Fitting a nanobody to a BON domain

A surface that mixes greasy side chains, acidic groups and exposed backbone poses a chemical problem: a binder must cover the nonpolar parts without stranding the polar ones away from water. The target here, a BON domain-containing protein from an Armatimonadota bacterium, offers such a surface across its helices and neighbouring loops. Every structure and binding effect below is computed, and nothing has been measured.

Target sequence: MGSWEDACLEAAVRQSLERDPNMAGSHIQIEVEAGRVCLRGFVRSTRQRERAFSVARNFGGTEGVEGDLLLTP

Starting nanobody: QVQLQESGGGLVQPGGSLRLSCAASGLTNSPTLLSWYRQAPGKERELVATTLRVSDFTQYADSVKGRFTISRDNAKNTVSLQMNSLKPEDTAVYYCNLTKGLSGGYYHYWGQGTQVTVSS

A model of the two together, with the target as the first chain:
């Protein structure tokens, strides 16, 4: 599948999370498949978890954002 | 209905500039890639530049990096391509493209195209 559209969206999501100072200390993998955005990895707080999904939702459309972000206290 | 209309093409000397514009209608709140493609005679249509409706992220074909700039105005539903330092090899029909992410893949909507000719 690995379409150029998926790669473009993945790069865009990554840029948005990297620019977000509220996401410092997180380690998030981003995968996009046919327009569906999936986040996996680790965040420092529930606030970071909510922020990461909120940011990614701008790119994932009505299908939403999938994945699981584990807390690393 | 998604509709795309390009404008701004023309004849220009090498080293010159043109600004292409694309008016888009029928857009929704779904994720949307906004792109310019081009097709020269006898060649396949190629991606030139892409941006997103929801962010300022951009990507460019290597052949146009540093010379072309894609932008959009979400309030006016327009996407533009500033083309500087034009070369004869930039001669092509330029197409505005809107790509919607849908279940099972992407749909591409195309404009009719605008001719850009760079010649001495």
């Amino acid at each position: 599948m690995g379409s150029w559209e998926d790669a473009c969206l993945e790069a865009a999501v990554r840029q948005s999370l990297e620019r977000d100072p509220n996401m410092a200390g997180s380690h998030i993998q981003i995968e996009v498949e046919a327009g569906r955005v999936c986040l996996r990895g680790f965040v420092r707080s529930t606030r970071q978890r909510e922020r990461a999904f909120s940011v990614a939702r701008n790119f994932g459309g009505t299908e939403g954002v999938e994945g699981d972000l584990l807390l690393t206290p | 209905q998604v509709q795309l209309q390009e404008s701004g093409g023309g004849l220009v000397q090498p080293g010159g500039s043109l600004r292409l514009s694309c008016a888009a209608s029928g857009l929704t709140n779904s994720p949307t890639l906004l792109s310019w493609y081009r097709q020269a005679p006898g060649k396949e249509r190629e991606l030139v530049a892409t941006t997103l409706r929801v962010s300022d992220f951009t990507q460019y074909a290597d052949s146009v990096k540093g010379r072309f700039t894609i932008s959009r105005d979400n309030a006016k539903n327009t996407v533009s391509l500033q083309m500087n330092s034009l070369k004869p090899e930039d001669t092509a029909v330029y197409y505005c493209n809107l790509t919607k992410g849908l279940s099972g893949g992407y749909y591409h909507y195309w404009g009719q195209g605008t001719q850009v000719t760079v010649s001495s």

Residues are numbered sequentially along each chain, with no antibody scheme. At the start, the binder's CDR1 and CDR2 loops lie against the target's first helix, from Trp4 to Gln15, and the region around target Phe59. CDR3 reaches the target's Glu5, Asp6 and the loop at Ala34 and Gly35. Each round mutates the best design so far, called the reference.

1. Does Val54→Lys in CDR2 improve, impair or maintain predicted binding? It likely impairs it. Valine packs against the target's Asn58 and Phe59, whereas lysine keeps only Asn58. A short, branched hydrocarbon probably suits the aromatic ring better than a flexible, charged chain does. The starting design remains the reference.

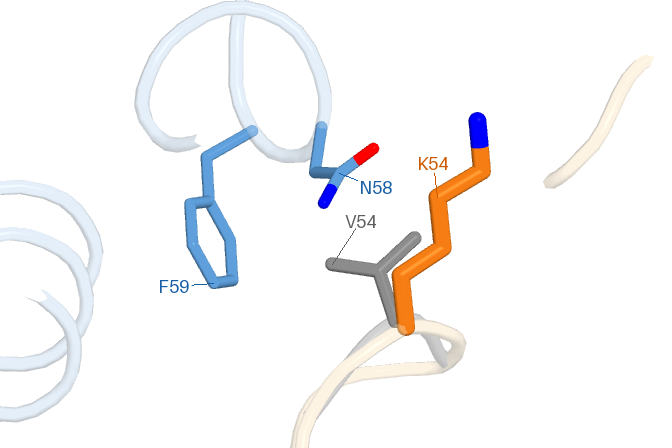
Val54→Lys beside target Asn58 and Phe59, with the old side chain gray, the new one orange and target residues blue. Dashes in these pictures mark polar contacts in a single prediction; the text goes by what most predictions agree on, which may be fewer bonds.

2. Would dropping Phe57→Tyr, in CDR2, mean missing a better binder? No, it is predicted to bind about the same, and the reference stands. Both rings lie along the target's first helix, on Cys8, Ala11, Ala12 and Gln15. The added hydroxyl finds no hydrogen-bond partner on the target and appears to cost nothing.

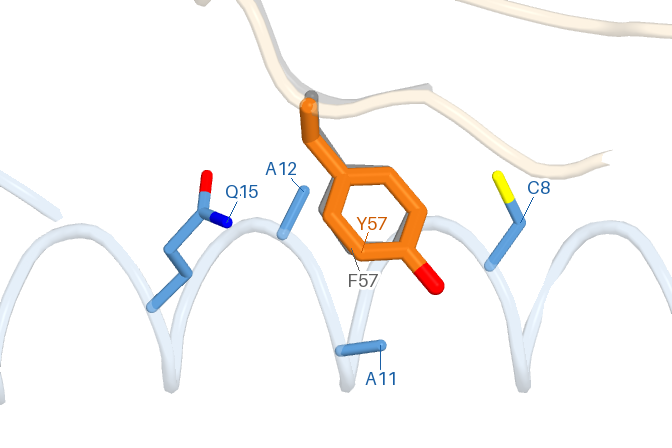
Phe57→Tyr with target Cys8, Ala11, Ala12 and Gln15.

3. Does Gly101→Leu in CDR3 lose or gain predicted affinity? It gains, and becomes the reference. Glycine makes no steady contact, while leucine packs on the target's Gly35 and Gly60. Glycines leave their backbone open to approach, so leucine plausibly covers surface that was going unused.

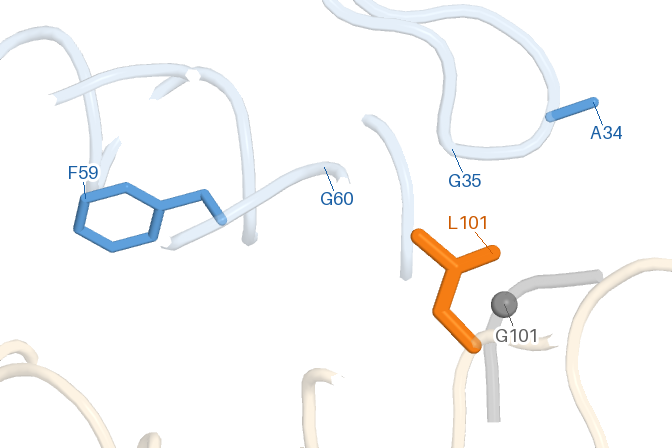
Gly101→Leu with target Ala34, Gly35, Phe59 and Gly60.

4. Is the Phe57→Gly variant modelled as a tighter or a looser binder than the reference? Far looser, and it is discarded. With the ring that covered target Cys8, Ala11, Ala12 and Gln15 removed, the nanobody no longer settles into a reliable position. That packing seems essential, although glycine may also make CDR2 floppier.

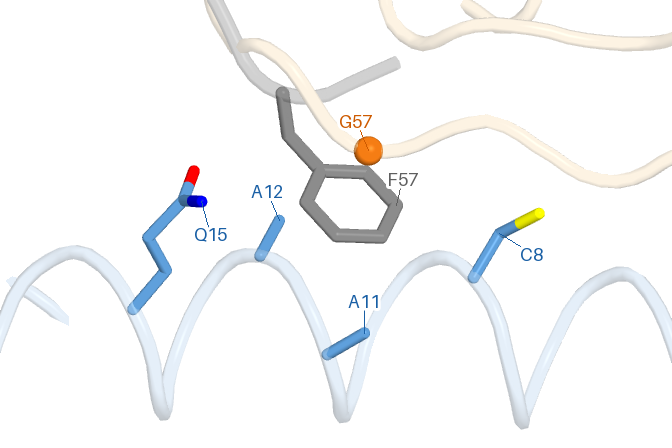
Phe57→Gly with target Cys8, Ala11, Ala12 and Gln15.

5. What should Leu33→Phe in CDR1 do to predicted binding? It likely maintains it, so leucine stays. Phenylalanine keeps the contacts with target Trp4 and Glu5 and extends to Cys8 and Leu9, but the binder's Pro31 comes away from target Phe59. The gain and the loss may cancel.

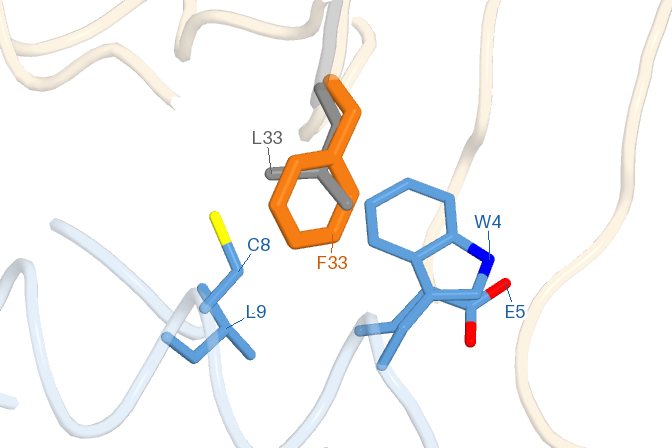
Leu33→Phe with target Trp4, Glu5, Cys8 and Leu9.

6. Would leaving out Phe57→Trp sacrifice a better binder? No, its computed binding is about equal, and the reference is unchanged. Tryptophan covers target Cys8, Ala11, Ala12 and Gln15 just as phenylalanine does, and the binder's Leu33 now touches Cys8. This patch apparently needs a broad side chain but cares little which aromatic ring supplies it.

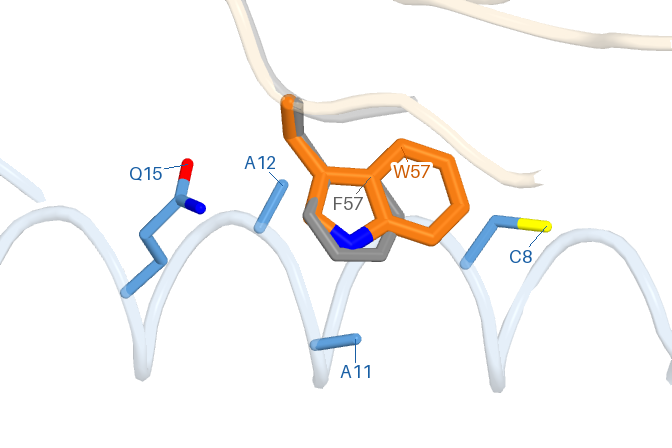
Phe57→Trp with target Cys8, Ala11, Ala12 and Gln15.

7. Is affinity expected to rise or fall with Pro31→Leu, Leu52→Phe, Leu101→Ile and His108→Met, spread over all three CDRs? It is predicted to fall sharply, and the set is rejected. Leu31 adds target Asn58 and Gly60 to its Phe59 contact, and Phe52 adds Cys8 and Leu9 to Ala12 and Phe59. However, Ile101 leaves target Gly35 and Gly60 for Leu9, and Met108 trades a hydrogen bond to target Glu5 for contact with Met1. The CDR3 losses may outweigh the new packing, but no single mutation can be blamed.

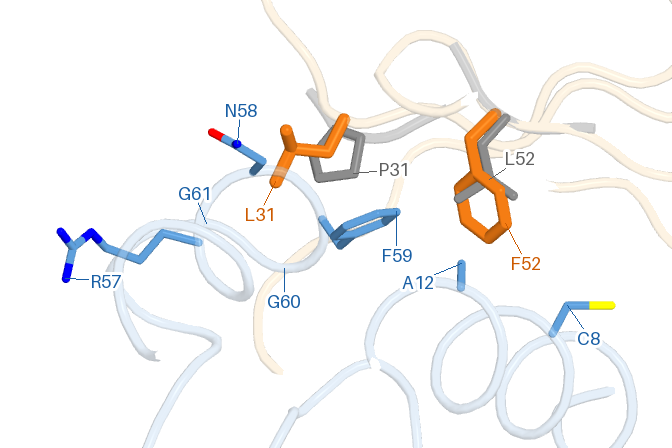
Leu52→Phe and Pro31→Leu with target Cys8, Ala12, Asn58, Phe59 and Gly60.

8. Do Pro31→Met, Leu52→Val, Ser55→Arg and Tyr106→Lys together tighten or loosen the modelled complex? They loosen it greatly, and none is kept. No dependable arrangement emerges, so new contacts cannot be read. In the reference, binder positions 31, 52 and 55 all touch target Phe59, while Tyr106 in CDR3 packs beside target Glu5 and hydrogen-bonds to Asp6 and the Gly35 backbone. Disturbing both areas at once may simply be too much.

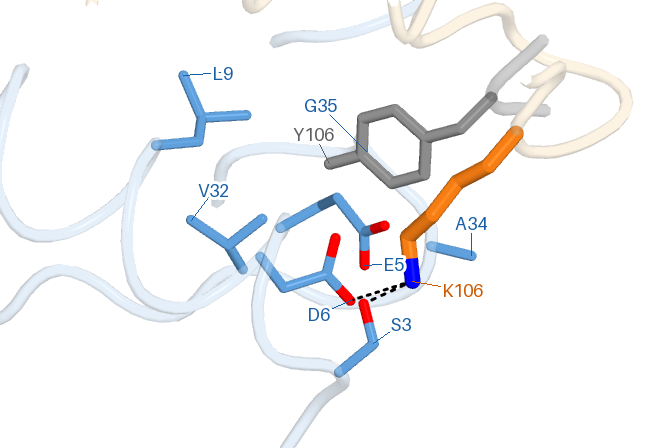
Tyr106→Lys with target Glu5, Asp6, Leu9, Ala34 and Gly35.

9. Does His108→Ile in CDR3 help, harm or preserve predicted binding? It likely harms it severely, so histidine stays. Histidine hydrogen-bonds to target Glu5, whereas isoleucine cannot and makes no lasting contact. The binder's Leu33 also shifts from target Trp4 to Cys8, and Leu52 loses Ala12. The hydrogen bond may help hold the interface in register, which would also fit the methionine in round 7.

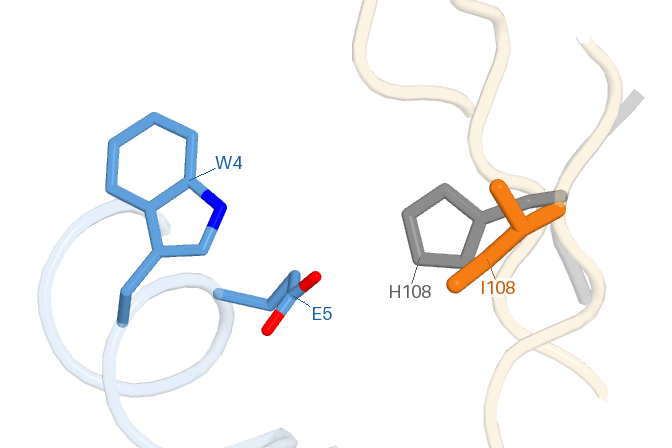
His108→Ile with target Trp4 and Glu5.

10. Would passing over Tyr106→Leu mean missing a stronger binder? No, predicted binding declines steeply, and tyrosine is retained. Leucine still packs on target Glu5, Ala34 and Gly35, but loses Asp6 and Leu9, along with the hydrogen bonds to Asp6 and the Gly35 backbone. The binder's framework Tyr37 picks up target Trp4 as Leu33 leaves it, without rescuing the design. This spot seems to need tyrosine's reach and hydroxyl.

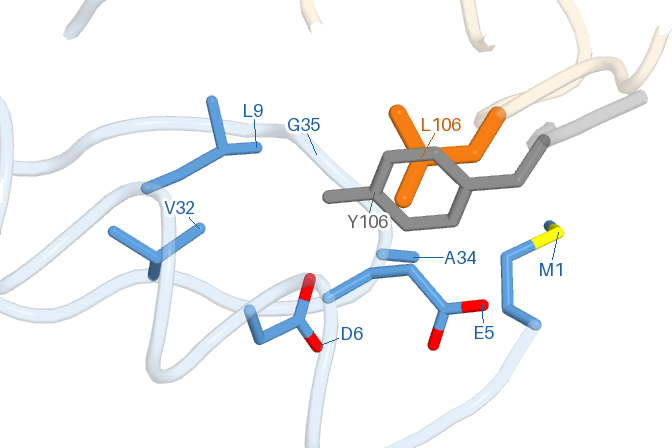
Tyr106→Leu with target Glu5, Asp6, Leu9, Ala34 and Gly35.

11. Is affinity expected to rise or fall with Leu33→Phe in CDR1 plus Leu52→Phe, Phe57→Tyr and Thr58→Ser in CDR2? It is predicted to rise, and all four enter the reference. Phe33 adds target Cys8 to Trp4 and Glu5, while Phe52 spans target Cys8, Leu9, Ala12 and Phe59. Tyr57 keeps the old ring's contacts, and position 58 has no steady contact before or after. The binder's Thr32 gains a hydrogen bond to the target's Phe59 backbone, though Pro31 loses its Phe59 contact. Since the mutations at 33 and 57 were neutral alone, Phe52 is a tempting explanation, but no variant isolates it.

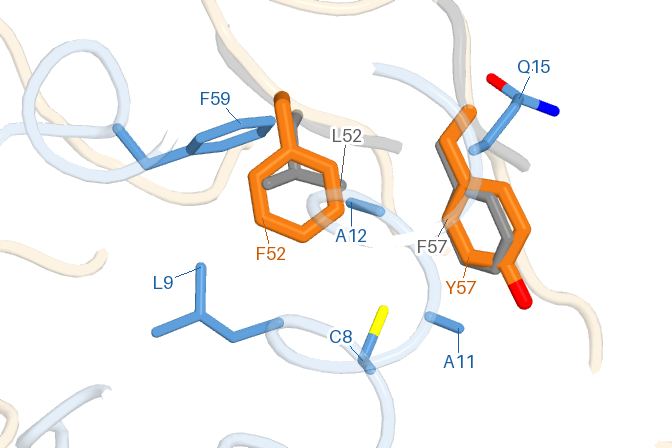
Phe57→Tyr and Leu52→Phe with target Cys8, Leu9, Ala11, Ala12, Gln15 and Phe59.

12. Does combining Phe52→Tyr with the CDR3 mutations Leu101→Phe, Leu102→Phe and Tyr106→Ile give a tighter or a looser predicted binder? A much looser one, with no trustworthy placement on the target, so the reference holds. Isoleucine cannot make Tyr106's hydrogen bonds, echoing round 10. The other mutations put a hydroxyl against target Leu9 and Phe59, enlarge the residue on Gly35 and Gly61, and alter one that only brushes Glu63. Their separate effects are unknown.

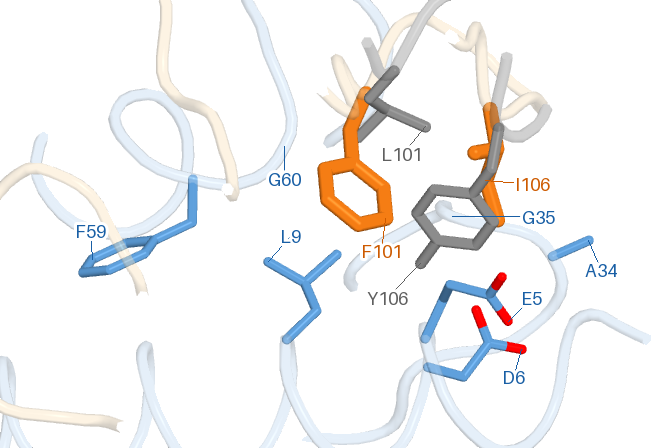
Tyr106→Ile and Leu101→Phe with target Glu5, Asp6, Leu9, Gly35, Phe59 and Gly60.

13. How should Phe33→Lys, Gln59→Phe, Leu101→Asn and Ser103→Arg together affect predicted binding? They likely impair it greatly and are not kept. Lys33 forms a salt bridge with target Glu5, Arg103 forms one with Glu63, and Asn101 hydrogen-bonds to the target backbone at Gly35 and Phe59. Yet position 33 stops packing on target Trp4 and Cys8, the binder's Thr50 also leaves Trp4, and its new Phe59 only grazes Cys8. Exposed polar pairs compete with water and may not repay the lost packing, though the mutations cannot be judged separately.

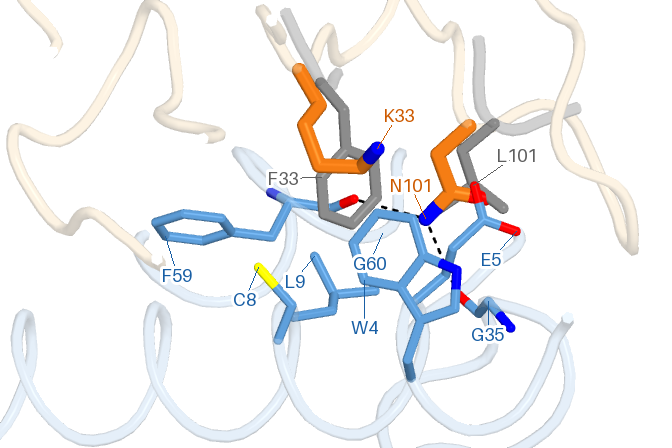
Leu101→Asn and Phe33→Lys with target Trp4, Glu5, Cys8, Gly35 and Phe59.

14. With the current reference, would skipping Val54→Lys mean missing a better binder? No, predicted binding declines, and valine stays. As in round 1, lysine keeps target Asn58 but loses Phe59. The binder's Thr32 also loses its hydrogen bond, and Tyr106 leaves target Ala34. The repeat strengthens the case for a compact nonpolar residue here.

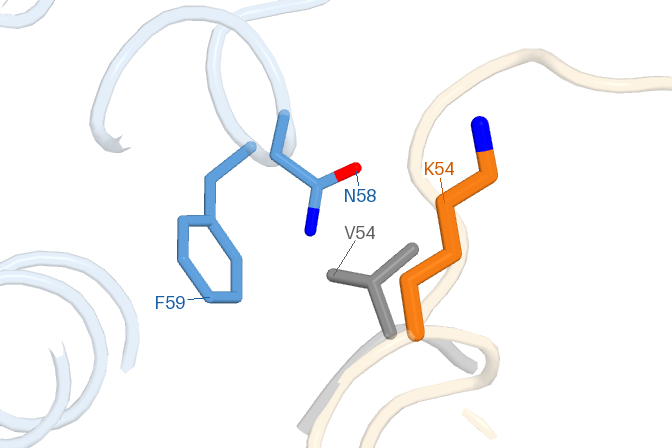
Val54→Lys with target Asn58 and Phe59.

15. Does Phe52→His lose or gain computed affinity? It loses heavily and is set aside. Histidine retains target Phe59 but gives up Cys8, Leu9 and Ala12. The binder's Phe33 also leaves target Trp4 and Glu5, and Thr32 loses its hydrogen bond. Since leucine serves here in earlier references, the requirement is probably nonpolar bulk, which a smaller, polar ring cannot provide.

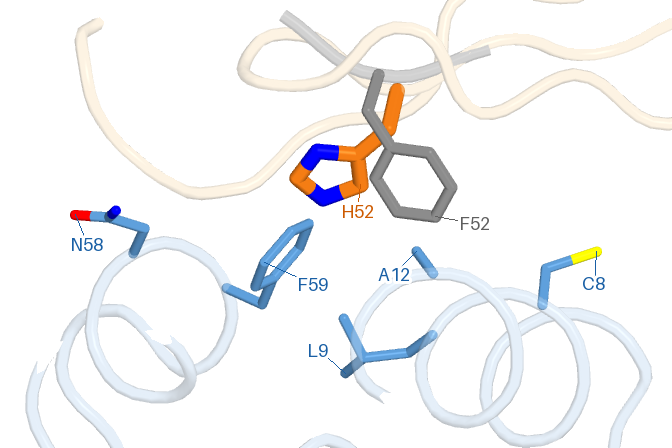
Phe52→His with target Cys8, Leu9, Ala12, Asn58 and Phe59.

16. Is the Pro31→Val variant, in CDR1, predicted to bind more tightly or more loosely? More tightly, and it becomes the reference. Proline has no steady contact by now and valine only skims target Phe59, so direct contact explains little. Elsewhere, the binder's Arg53 gains a hydrogen bond to the target's Asn58 backbone, and the backbone of Ser103 gains one to target Thr62. Replacing rigid proline with a small branched residue may let the loops settle better.

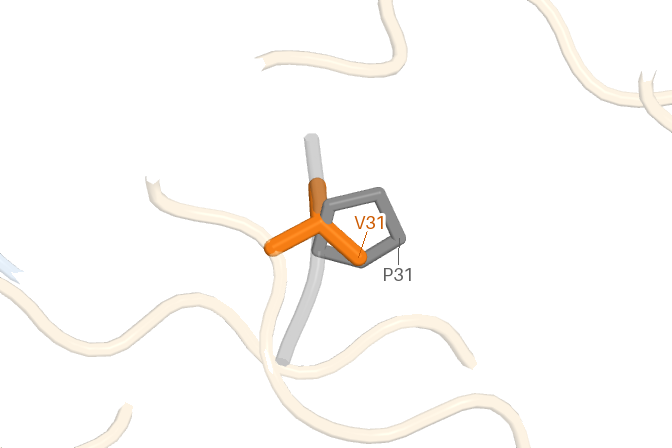
Pro31→Val, with no target residue close enough to be drawn.

17. Does Val31→Lys improve, impair or maintain predicted binding? It likely impairs it greatly, so valine remains. Lysine touches more of the target, packing on Phe59 and Gly60 and hydrogen-bonding to the Gly61 backbone. However, the binder's Thr32, Arg53 and Ser103 all lose their hydrogen bonds to this stretch. The long chain seems to displace interactions worth more than its own.

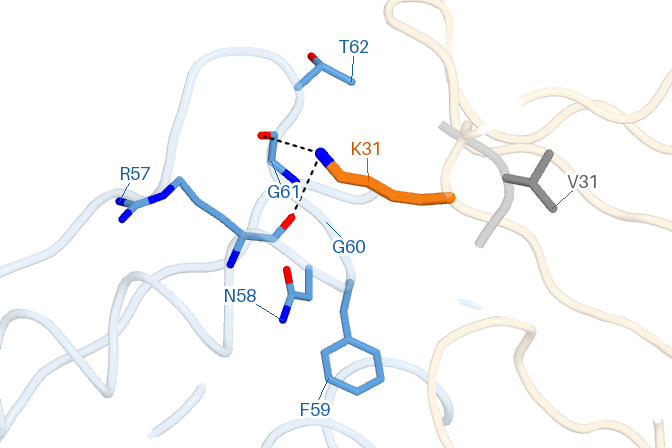
Val31→Lys with target Asn58, Phe59, Gly60, Gly61 and Thr62.

18. Would dropping the combination of Phe33→Ile, Thr50→Tyr, Arg53→Ser and Ser103→Phe mean missing a better binder? No, predicted binding declines sharply, and the reference stands. Tyr50 in CDR2 adds target Cys8 to Trp4, but Ile33 keeps only Glu5, and the binder's Tyr57 and Gln59 leave Cys8. The hydrogen bonds from binder positions 32, 53 and 103 disappear. Crowding at the helix and loss of those bonds are both plausible causes, and this round cannot separate them.

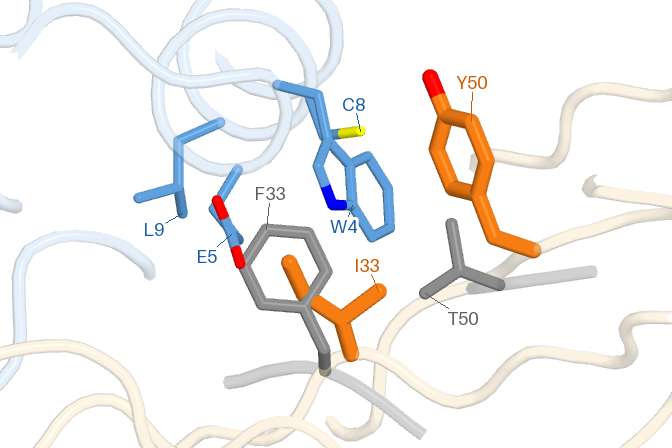
Phe33→Ile and Thr50→Tyr with target Trp4, Glu5, Cys8 and Leu9.

The best design overall comes from round 16 and carries Pro31→Val, Leu33→Phe, Leu52→Phe, Phe57→Tyr, Thr58→Ser and Gly101→Leu. It is predicted to bind far better than the start, with a confidently modelled interface.

Final nanobody: QVQLQESGGGLVQPGGSLRLSCAASGLTNSVTFLSWYRQAPGKERELVATTFRVSDYSQYADSVKGRFTISRDNAKNTVSLQMNSLKPEDTAVYYCNLTKLLSGGYYHYWGQGTQVTVSS

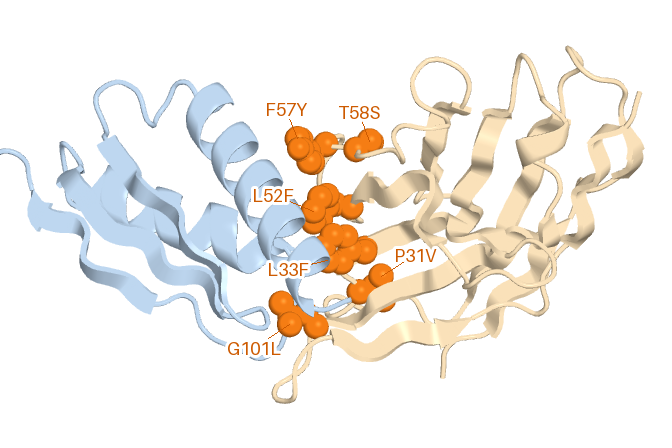
The final complex, with the target pale blue, the binder pale orange and side chains that differ from the start as orange spheres.

What does this target want from a binder? The predictions favor nonpolar cover along its first helix and Phe59: an aromatic ring at binder position 57, a bulky hydrophobe such as phenylalanine at 52, leucine or phenylalanine at 33, and valine at 54. They favor leucine at 101, against the target's glycine loops, and tyrosine at 106 and histidine at 108 to hydrogen-bond with target Asp6, the Gly35 backbone and Glu5. Valine at 31 appears to let the binder's Thr32, Arg53 and Ser103 bond to the target between Asn58 and Thr62.

The predictions argue against removing the side chain at 57, putting histidine at 52 or lysine at 31 or 54, and replacing the hydrogen-bonding residues at 106 and 108 with plain hydrocarbon. New contacts, even salt bridges, are not expected to help when they come at the cost of this packing and these bonds.